The target is demethylrebeccamycin-D-glucose O-methyltransferase from Gammaproteobacteria, or possibly one domain of it, and the binder is a 65-residue minibinder. Every structure and outcome here is predicted, and none draws on a binding measurement.

Target sequence: MSEFLKKQSEWQQQASSSDDFKVQVGRPQSDESWQQLALDVKQKLNLVQSDSLLDVGCGSGLLLSKLAAQCATVSGVDYAQAMIDKAQQLLPHSEFYCGEATSLKFDKNAFDKLLSYSIFHYFPSQEYAIEVIKEMIRVVKPGGVILIGDVLDAEFEVVIKSGSNLEYEQKIPYIHRYSQWRFYDLTQLQAAVSPLVKKYEVLSQPSDFALSAYRKDIRLWL

Starting design: MTQEELERAANRLADLFAAGETFDTLSPTDQELFRYLIDVLEDGLADKELQKAIQRMIREAVKAQ

In silico complex, binder last:
Amino acid sequence: MSEFLKKQSEWQQQASSSDDFKVQVGRPQSDESWQQLALDVKQKLNLVQSDSLLDVGCGSGLLLSKLAAQCATVSGVDYAQAMIDKAQQLLPHSEFYCGEATSLKFDKNAFDKLLSYSIFHYFPSQEYAIEVIKEMIRVVKPGGVILIGDVLDAEFEVVIKSGSNLEYEQKIPYIHRYSQWRFYDLTQLQAAVSPLVKKYEVLSQPSDFALSAYRKDIRLWL
Amino acid sequence: MTQEELERAANRLADLFAAGETFDTLSPTDQELFRYLIDVLEDGLADKELQKAIQRMIREAVKAQ
């Protein structure tokens, strides 16, 4: 838990220290990369113009901003207030709030679609991740879709962590230290979650995404 | 090192893993090179061909364990 709070504090500090929205979400990437990600996410969510979409862990709202024209409404939650402030600047007519993913403020069946992208590796345990998934399931309508993106596959954990430069990592913020990231046993995660949904899918990222070798997406059909 | 030099390095390491090496059996120089290549990939500094080579290197390293 203390490492989780340390991660939260570092995301808050990063959001406060720069006006560049790409830097504020941790890693600089080109606009083309963000457009490609948005297209992949739109397809996997089966996003349609009438949908209400929630982004759990929305950060500065950059990914959401690429999706907003493709659906009726977008909303976001993040545990770092400075990220929420940036998201509200970027999407001034959308609803954002600062909160924890394990206790979303919405009633059951509030949204058609839900996205959570590139945040599960910051969670303190698999049990915490399952509680987040249960909350996400609660707020999505029957017939809706949940996409959990950029989940680190534990099959690759030993190799990736062996390649970590631990001396260098001591010199950078905790949130950038991939030796400290949570990898998931996808079989165990599926066993825990699959009984709660109509369909559970582990999806590949496009092969030309730089990190697709060890990162997977999870799609839930309700 | 250039993108092309890094690509050749990643492919060479991939070939070592395919031949039965593991990270732990690599020379210290090759261990450092492996770490650098992972950092280049994670930081988004690899062109398309280098990305492909590093991703192959990772897959072969996993198979070799």

The binder meets the target mainly through its second and third helices. Along the second, Phe34 and Arg35 lie against the target's Gly163, with Phe34 also reaching Val159. The binder's Ile38, Asp39 and Glu42 gather around the target's Tyr178, while Leu41 rests on the target's Ala210 and Leu211. From a nearby loop, the binder's Phe23 touches the target's Ser162.

On the third helix, Gln51 and Gln55 face the target loop around Ala210. The binder's Ile58, Ala61, Val62 and terminal Gln65 together cover a hydrophobic patch on a target helix, formed by Phe156, Val158, Val159 and Ile160. Each design below is compared with the parent sequence, meaning the best one so far.

## Position 19, arginine

The first design has arginine in place of Ala19, a first-helix residue with no lasting contact with the target. Predicted affinity shows no real departure from the parent sequence, and the mutation is set aside.

The arginine finds no partner either, which probably explains the result. Elsewhere, the binder's Arg35 picks up the target's Asn165, and Phe34 slips off the target's Val159.

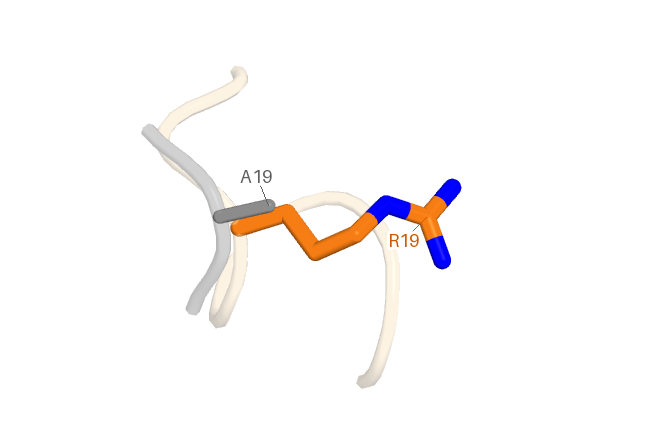
Arginine in place of Ala19, with no target residue near enough to draw; close-ups show the old side chain in gray, the new one in orange and target residues in blue. The close-ups each come from a single predicted structure, whose polar contacts are dashed; the discussion ignores those that don't recur across predictions.

## Position 34, methionine

Here methionine in place of Phe34 is examined, on the second helix, where the ring lies against the target's Val159 and Gly163. Modelled binding is essentially unaffected, so phenylalanine stays.

Methionine only grazes the target's Val159, while the binder's Val62 gains contact with the target's Glu155. Since so much of the ring's packing can go unmissed, it seems to contribute little.

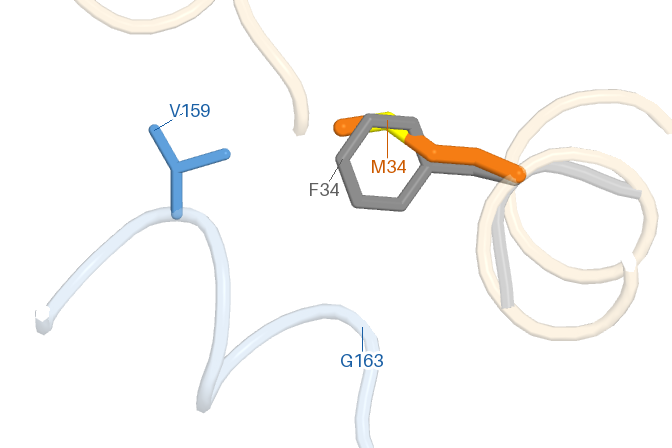
Methionine in place of Phe34, with the target's Val159 and Gly163.

## Position 41, isoleucine

This design puts isoleucine in place of Leu41, which reaches from the second helix to the target's Ala210 and Leu211. The mutation appears inconsequential for predicted binding and is not kept.

Isoleucine touches the same residues. This nonpolar part of the target loop apparently accepts either shape of an equally sized aliphatic side chain.

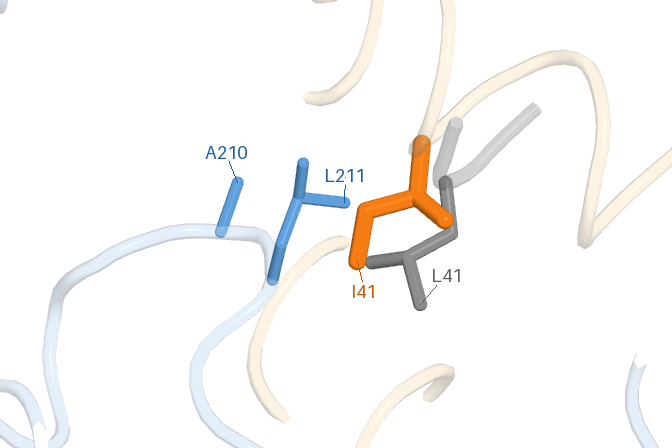
Isoleucine in place of Leu41, beside the target's Ala210 and Leu211.

## Position 42, arginine

Arginine in place of Glu42 reverses a charge on the second helix. The glutamate forms salt bridges with the target's Arg27 and Arg215, has a backbone hydrogen bond with Arg27, hydrogen-bonds to Tyr214, and lies against Tyr178 and Trp181. The mutation hardly moves computed binding, and the parent sequence stands.

Arginine keeps only the packing against the target's Tyr178, and the binder's Asp39 loses its hydrogen bond to that tyrosine. The contacts do not explain why so much can be lost so cheaply, though the salt bridges may be worth less than they look.

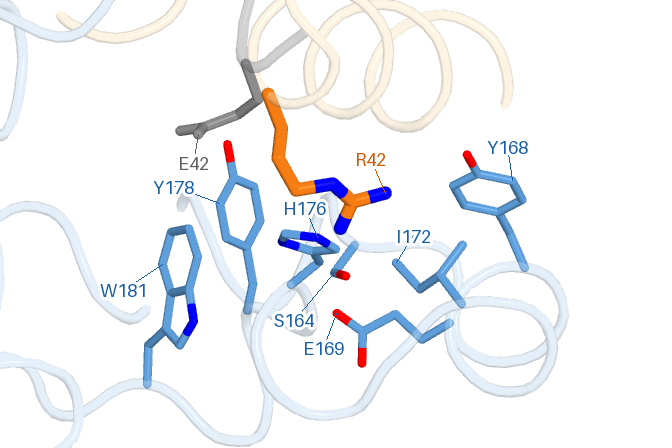
Arginine in place of Glu42, with the target's Ser164, Tyr168, Glu169, Ile172, His176, Tyr178 and Trp181.

## Position 42, lysine

Next comes lysine in place of Glu42, again replacing the acid that sits among the target's Arg27, Arg215 and aromatic rings. Predicted affinity declines from the parent sequence, and the mutation is dropped.

The complex has no reliable pose, so no new contacts can be described. Repulsion from the target's arginines cannot be the whole reason, because arginine is tolerated here. Lysine's more concentrated charge may be harder to accommodate, but that is conjecture.

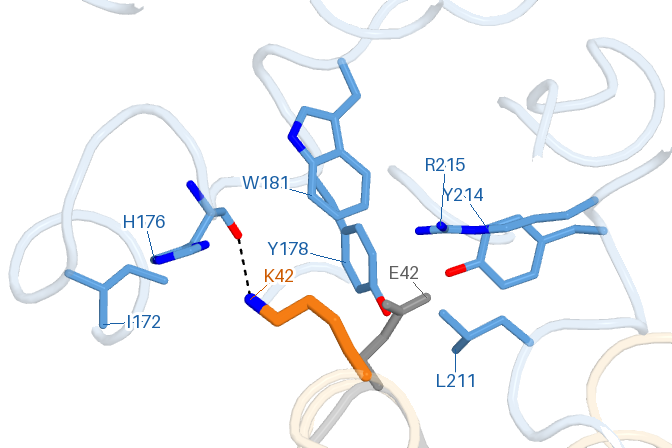
Lysine in place of Glu42, with the target's Ile172, His176, Tyr178, Trp181, Leu211, Tyr214 and Arg215.

## Position 65, methionine

The binder's last residue lies against the target's Val158 and Val159, and this design has methionine in place of that Gln65. Binding is predicted to be about the same, and glutamine remains.

Methionine touches the same valines. A greasier side chain should suit them, but a chain end is often mobile and exposed, which may limit the reward.

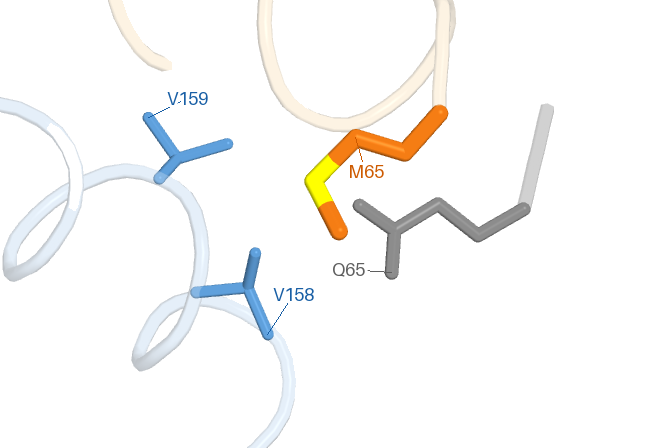
Methionine in place of Gln65, next to the target's Val158 and Val159.

## Position 9, isoleucine

Isoleucine in place of Ala9 adds bulk to the first helix, at a position with no persistent target contact. It appears to matter little for modelled binding and is left behind.

Isoleucine also stays clear of the target, so its extra surface presumably has nothing to work on. The binder's Phe34 again loses the target's Val159 without evident cost.

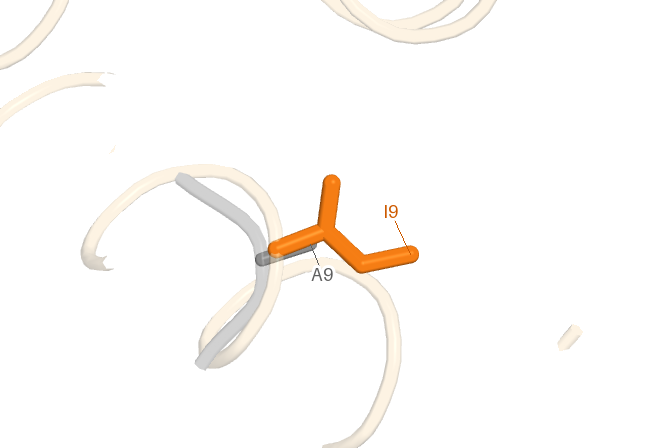
Isoleucine in place of Ala9, with no target residue close enough to be shown.

## Position 39, alanine

Alanine in place of Asp39 removes a second-helix carboxylate that hydrogen-bonds to the target's Tyr178. Predicted binding does not shift appreciably, so aspartate is retained.

Alanine only brushes the target's Tyr168 and Tyr178, while the binder's Gln55 gains a hydrogen bond to the backbone of the target's Ala210. The lost bond may be offset by the new one, or may be worth little more than a bond to water.

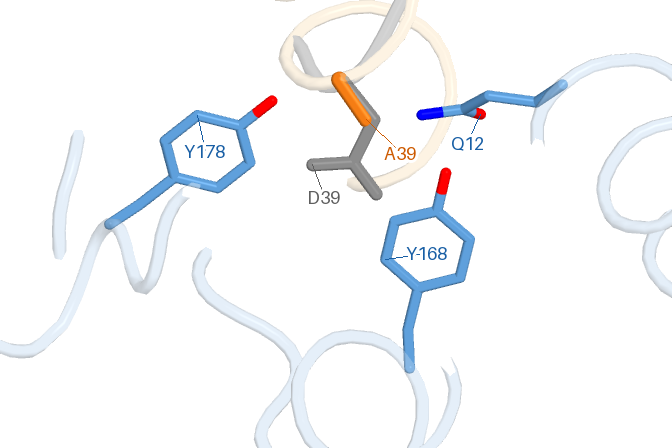
Alanine in place of Asp39, with the old binder laid onto the new pose and the target's Gln12, Tyr168 and Tyr178 drawn.

## Position 51, glutamate

This design has glutamate in place of Gln51, a third-helix residue resting on the target's Ala210. Computed affinity stays level with the parent sequence, and the mutation is not carried forward.

Glutamate keeps that contact, suggesting that it depends on shape more than charge. The binder's Lys48 and Gln55 gain hydrogen bonds to the backbone of the target's Asp208 and Ala210, respectively, with no net benefit.

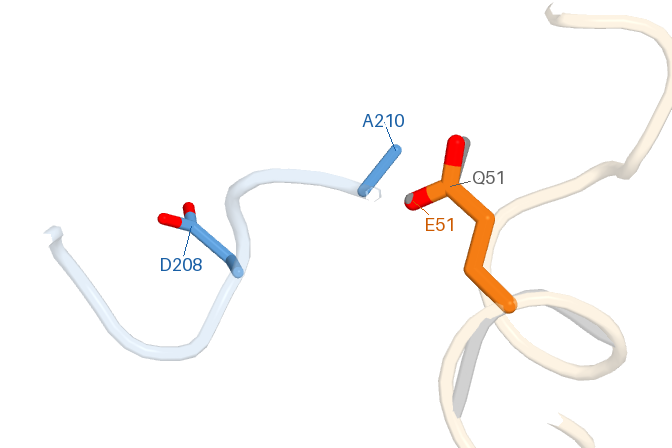
Glutamate in place of Gln51, with the old binder overlaid on the new pose and the target's Asp208 and Ala210 drawn.

## Position 42, glutamine

Here glutamine in place of Glu42 is examined. The glutamate pairs with the target's Arg27 and Arg215, hydrogen-bonds to Tyr214 and lies against Tyr178 and Trp181. Predicted binding is enhanced, and this design becomes the parent sequence.

Glutamine gives up the target's arginines and Trp181, but keeps the hydrogen bond to Tyr214 and packs against both Tyr178 and Tyr214. The binder's Val62 also reaches the target's Glu155. A neutral amide plausibly costs less to strip of water among aromatic rings than a charged group does. That fits glutamine outperforming glutamate, arginine and lysine, though it leaves the gap between the two basic residues unexplained.

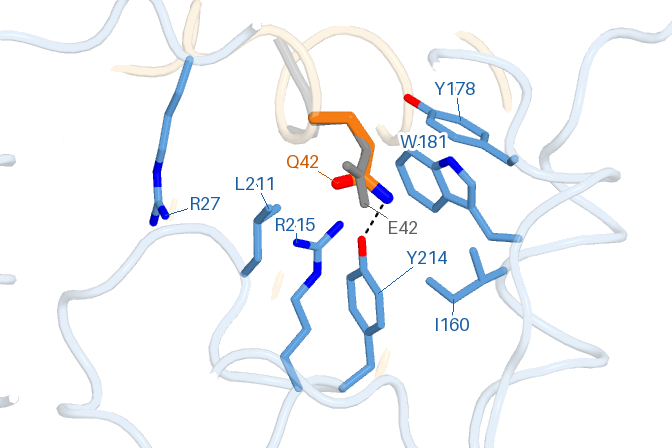
Glutamine in place of Glu42, with the target's Arg27, Ile160, Tyr178, Trp181, Leu211, Tyr214 and Arg215.

## Position 62, alanine

Alanine in place of Val62 trims a third-helix side chain that now touches the target's Glu155, Phe156 and Val159. The mutation appears beneficial to modelled binding and joins Gln42 in the parent sequence.

Alanine touches only the target's Phe156, and the binder's Ile58 gains contact with the target's Ala213. The smaller residue may let the helix settle more comfortably against the target. Alanine also favors helix formation more than the β-branched valine does.

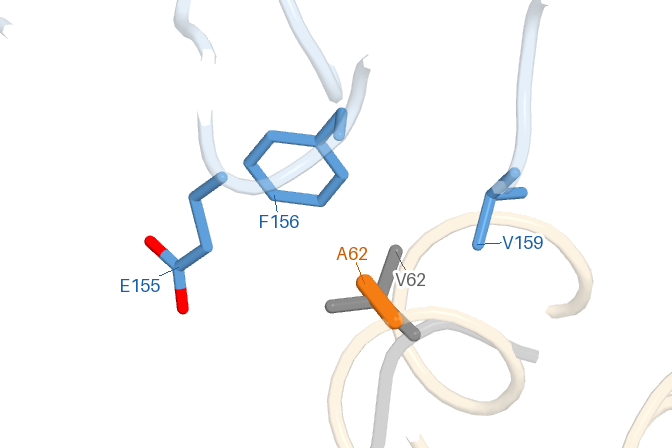
Alanine in place of Val62, facing the target's Glu155, Phe156 and Val159.

## Position 34, lysine

This design has lysine in place of Phe34, whose ring touches the target's Val159 in the current parent sequence. The mutation greatly improves predicted binding and is carried forward with Gln42 and Ala62.

Lysine hydrogen-bonds to the backbone of the target's Val159 and Ser162, where a helix ends and a loop begins. A helix's C-terminal end exposes carbonyl oxygens that suit an ammonium group, so lysine probably caps it, as neither phenylalanine nor methionine can.

Nearby shifts may contribute too. The binder's Arg35 now packs against the target's Tyr168, Asp39 hydrogen-bonds to that tyrosine, and Ile58 reaches the target's Val159. The binder's Gln42 loses its packing against the target's Tyr214.

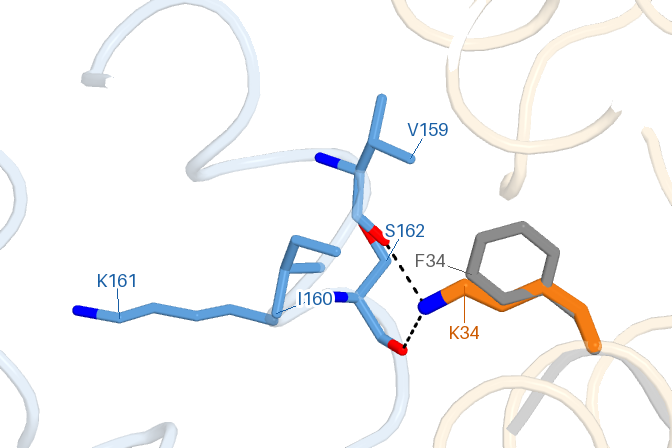
Lysine in place of Phe34, with the old binder laid onto the new pose and the target's Val159, Ile160, Lys161 and Ser162 drawn.

## Position 61, valine

Valine in place of Ala61 enlarges a third-helix residue that sits against the target's Val159. Computed affinity falls below that of the parent sequence, so alanine stays.

Valine still touches the target's Val159, but the binder's Ile58 loses that residue, and Gln55 loses its hydrogen bond to the backbone of the target's Ser212. The added bulk seems to prop the helix away from the surface, echoing the preference for alanine at position 62.

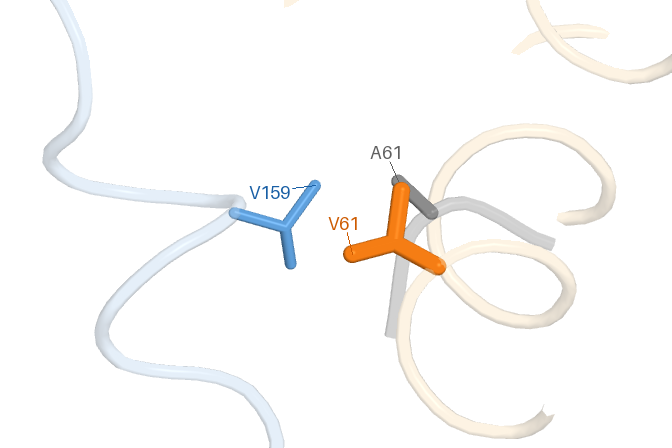
Valine in place of Ala61, against the target's Val159.

## Position 1, leucine

Here leucine in place of Met1 is examined, at an N-terminus that makes no sustained contact with the target. Expected binding is practically unchanged, and methionine is kept.

Leucine makes no lasting contact either. The binder's Lys34 adds a hydrogen bond to the backbone of the target's Ile160, more likely a small variation in pose than a direct effect.

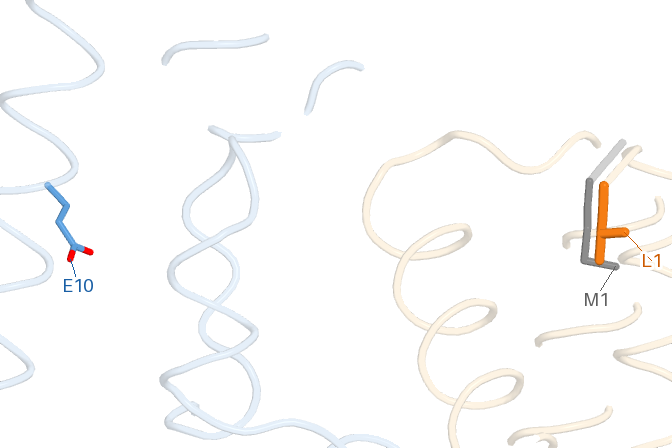
Leucine in place of Met1, with the target's Glu10.

## Position 59, isoleucine

This design has isoleucine in place of Arg59, a third-helix residue that only skims the target's Phe156 and Ala213. The mutation appears neutral for predicted binding and is not adopted.

Isoleucine does settle against the target's Ala213, but this small contact at the edge of the interface evidently adds little.

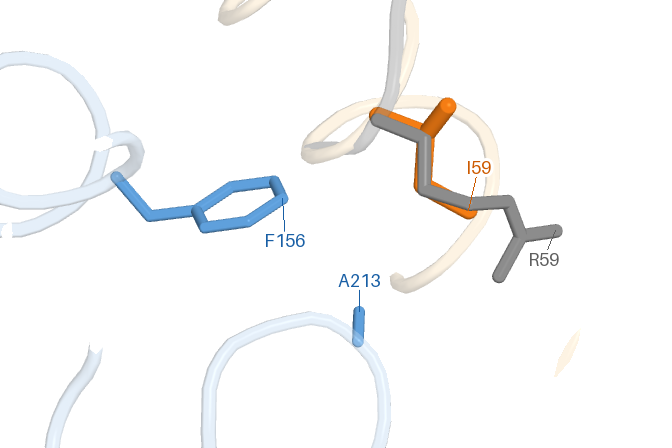
Isoleucine in place of Arg59, near the target's Phe156 and Ala213.

## The resulting design

The best design overall has lysine in place of Phe34, glutamine in place of Glu42 and alanine in place of Val62. It is predicted to bind far better than the starting design, and its interface is modelled with confidence.

Final sequence: MTQEELERAANRLADLFAAGETFDTLSPTDQELKRYLIDVLQDGLADKELQKAIQRMIREAAKAQ

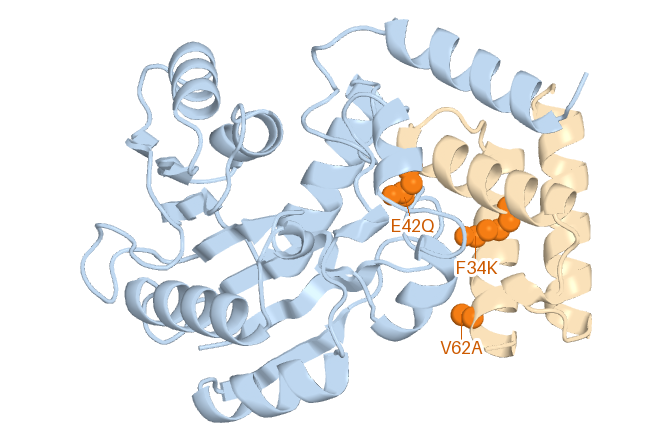
The whole final complex, with the target in pale blue, the binder in pale orange and the side chains that differ from the start as orange spheres.

## What this target wants

On the binder's second helix, the predictions most strongly favor lysine at position 34, hydrogen-bonding to the target backbone at Val159 and Ser162. At position 42 they favor neutral glutamine, bonded to the target's Tyr214. Position 41 accepts leucine or isoleucine against the target's Ala210 and Leu211. The binder's Arg35, Ile38, Asp39 and Asp43 cover the target's Gly163, Tyr168, His176 and Tyr178, although Asp39 is dispensable in the starting design and the others are untested.

On the third helix, the predictions favor alanine at positions 61 and 62, against the target's Val159 and Phe156. Small side chains there seem to leave room for Ile58 to cover the hydrophobic patch and for Gln55 to hydrogen-bond along the target loop from Ser207 to Ala213. Neither of those two binder residues is varied, so their importance is inferred from contacts.

The predictions argue against lysine at position 42, valine at 61 or 62, and the hydrophobic residues tried at 34. They show no reward for the mutations at the binder's rim positions 51, 59 and 65, or at positions 1, 9 and 19, which do not engage the target.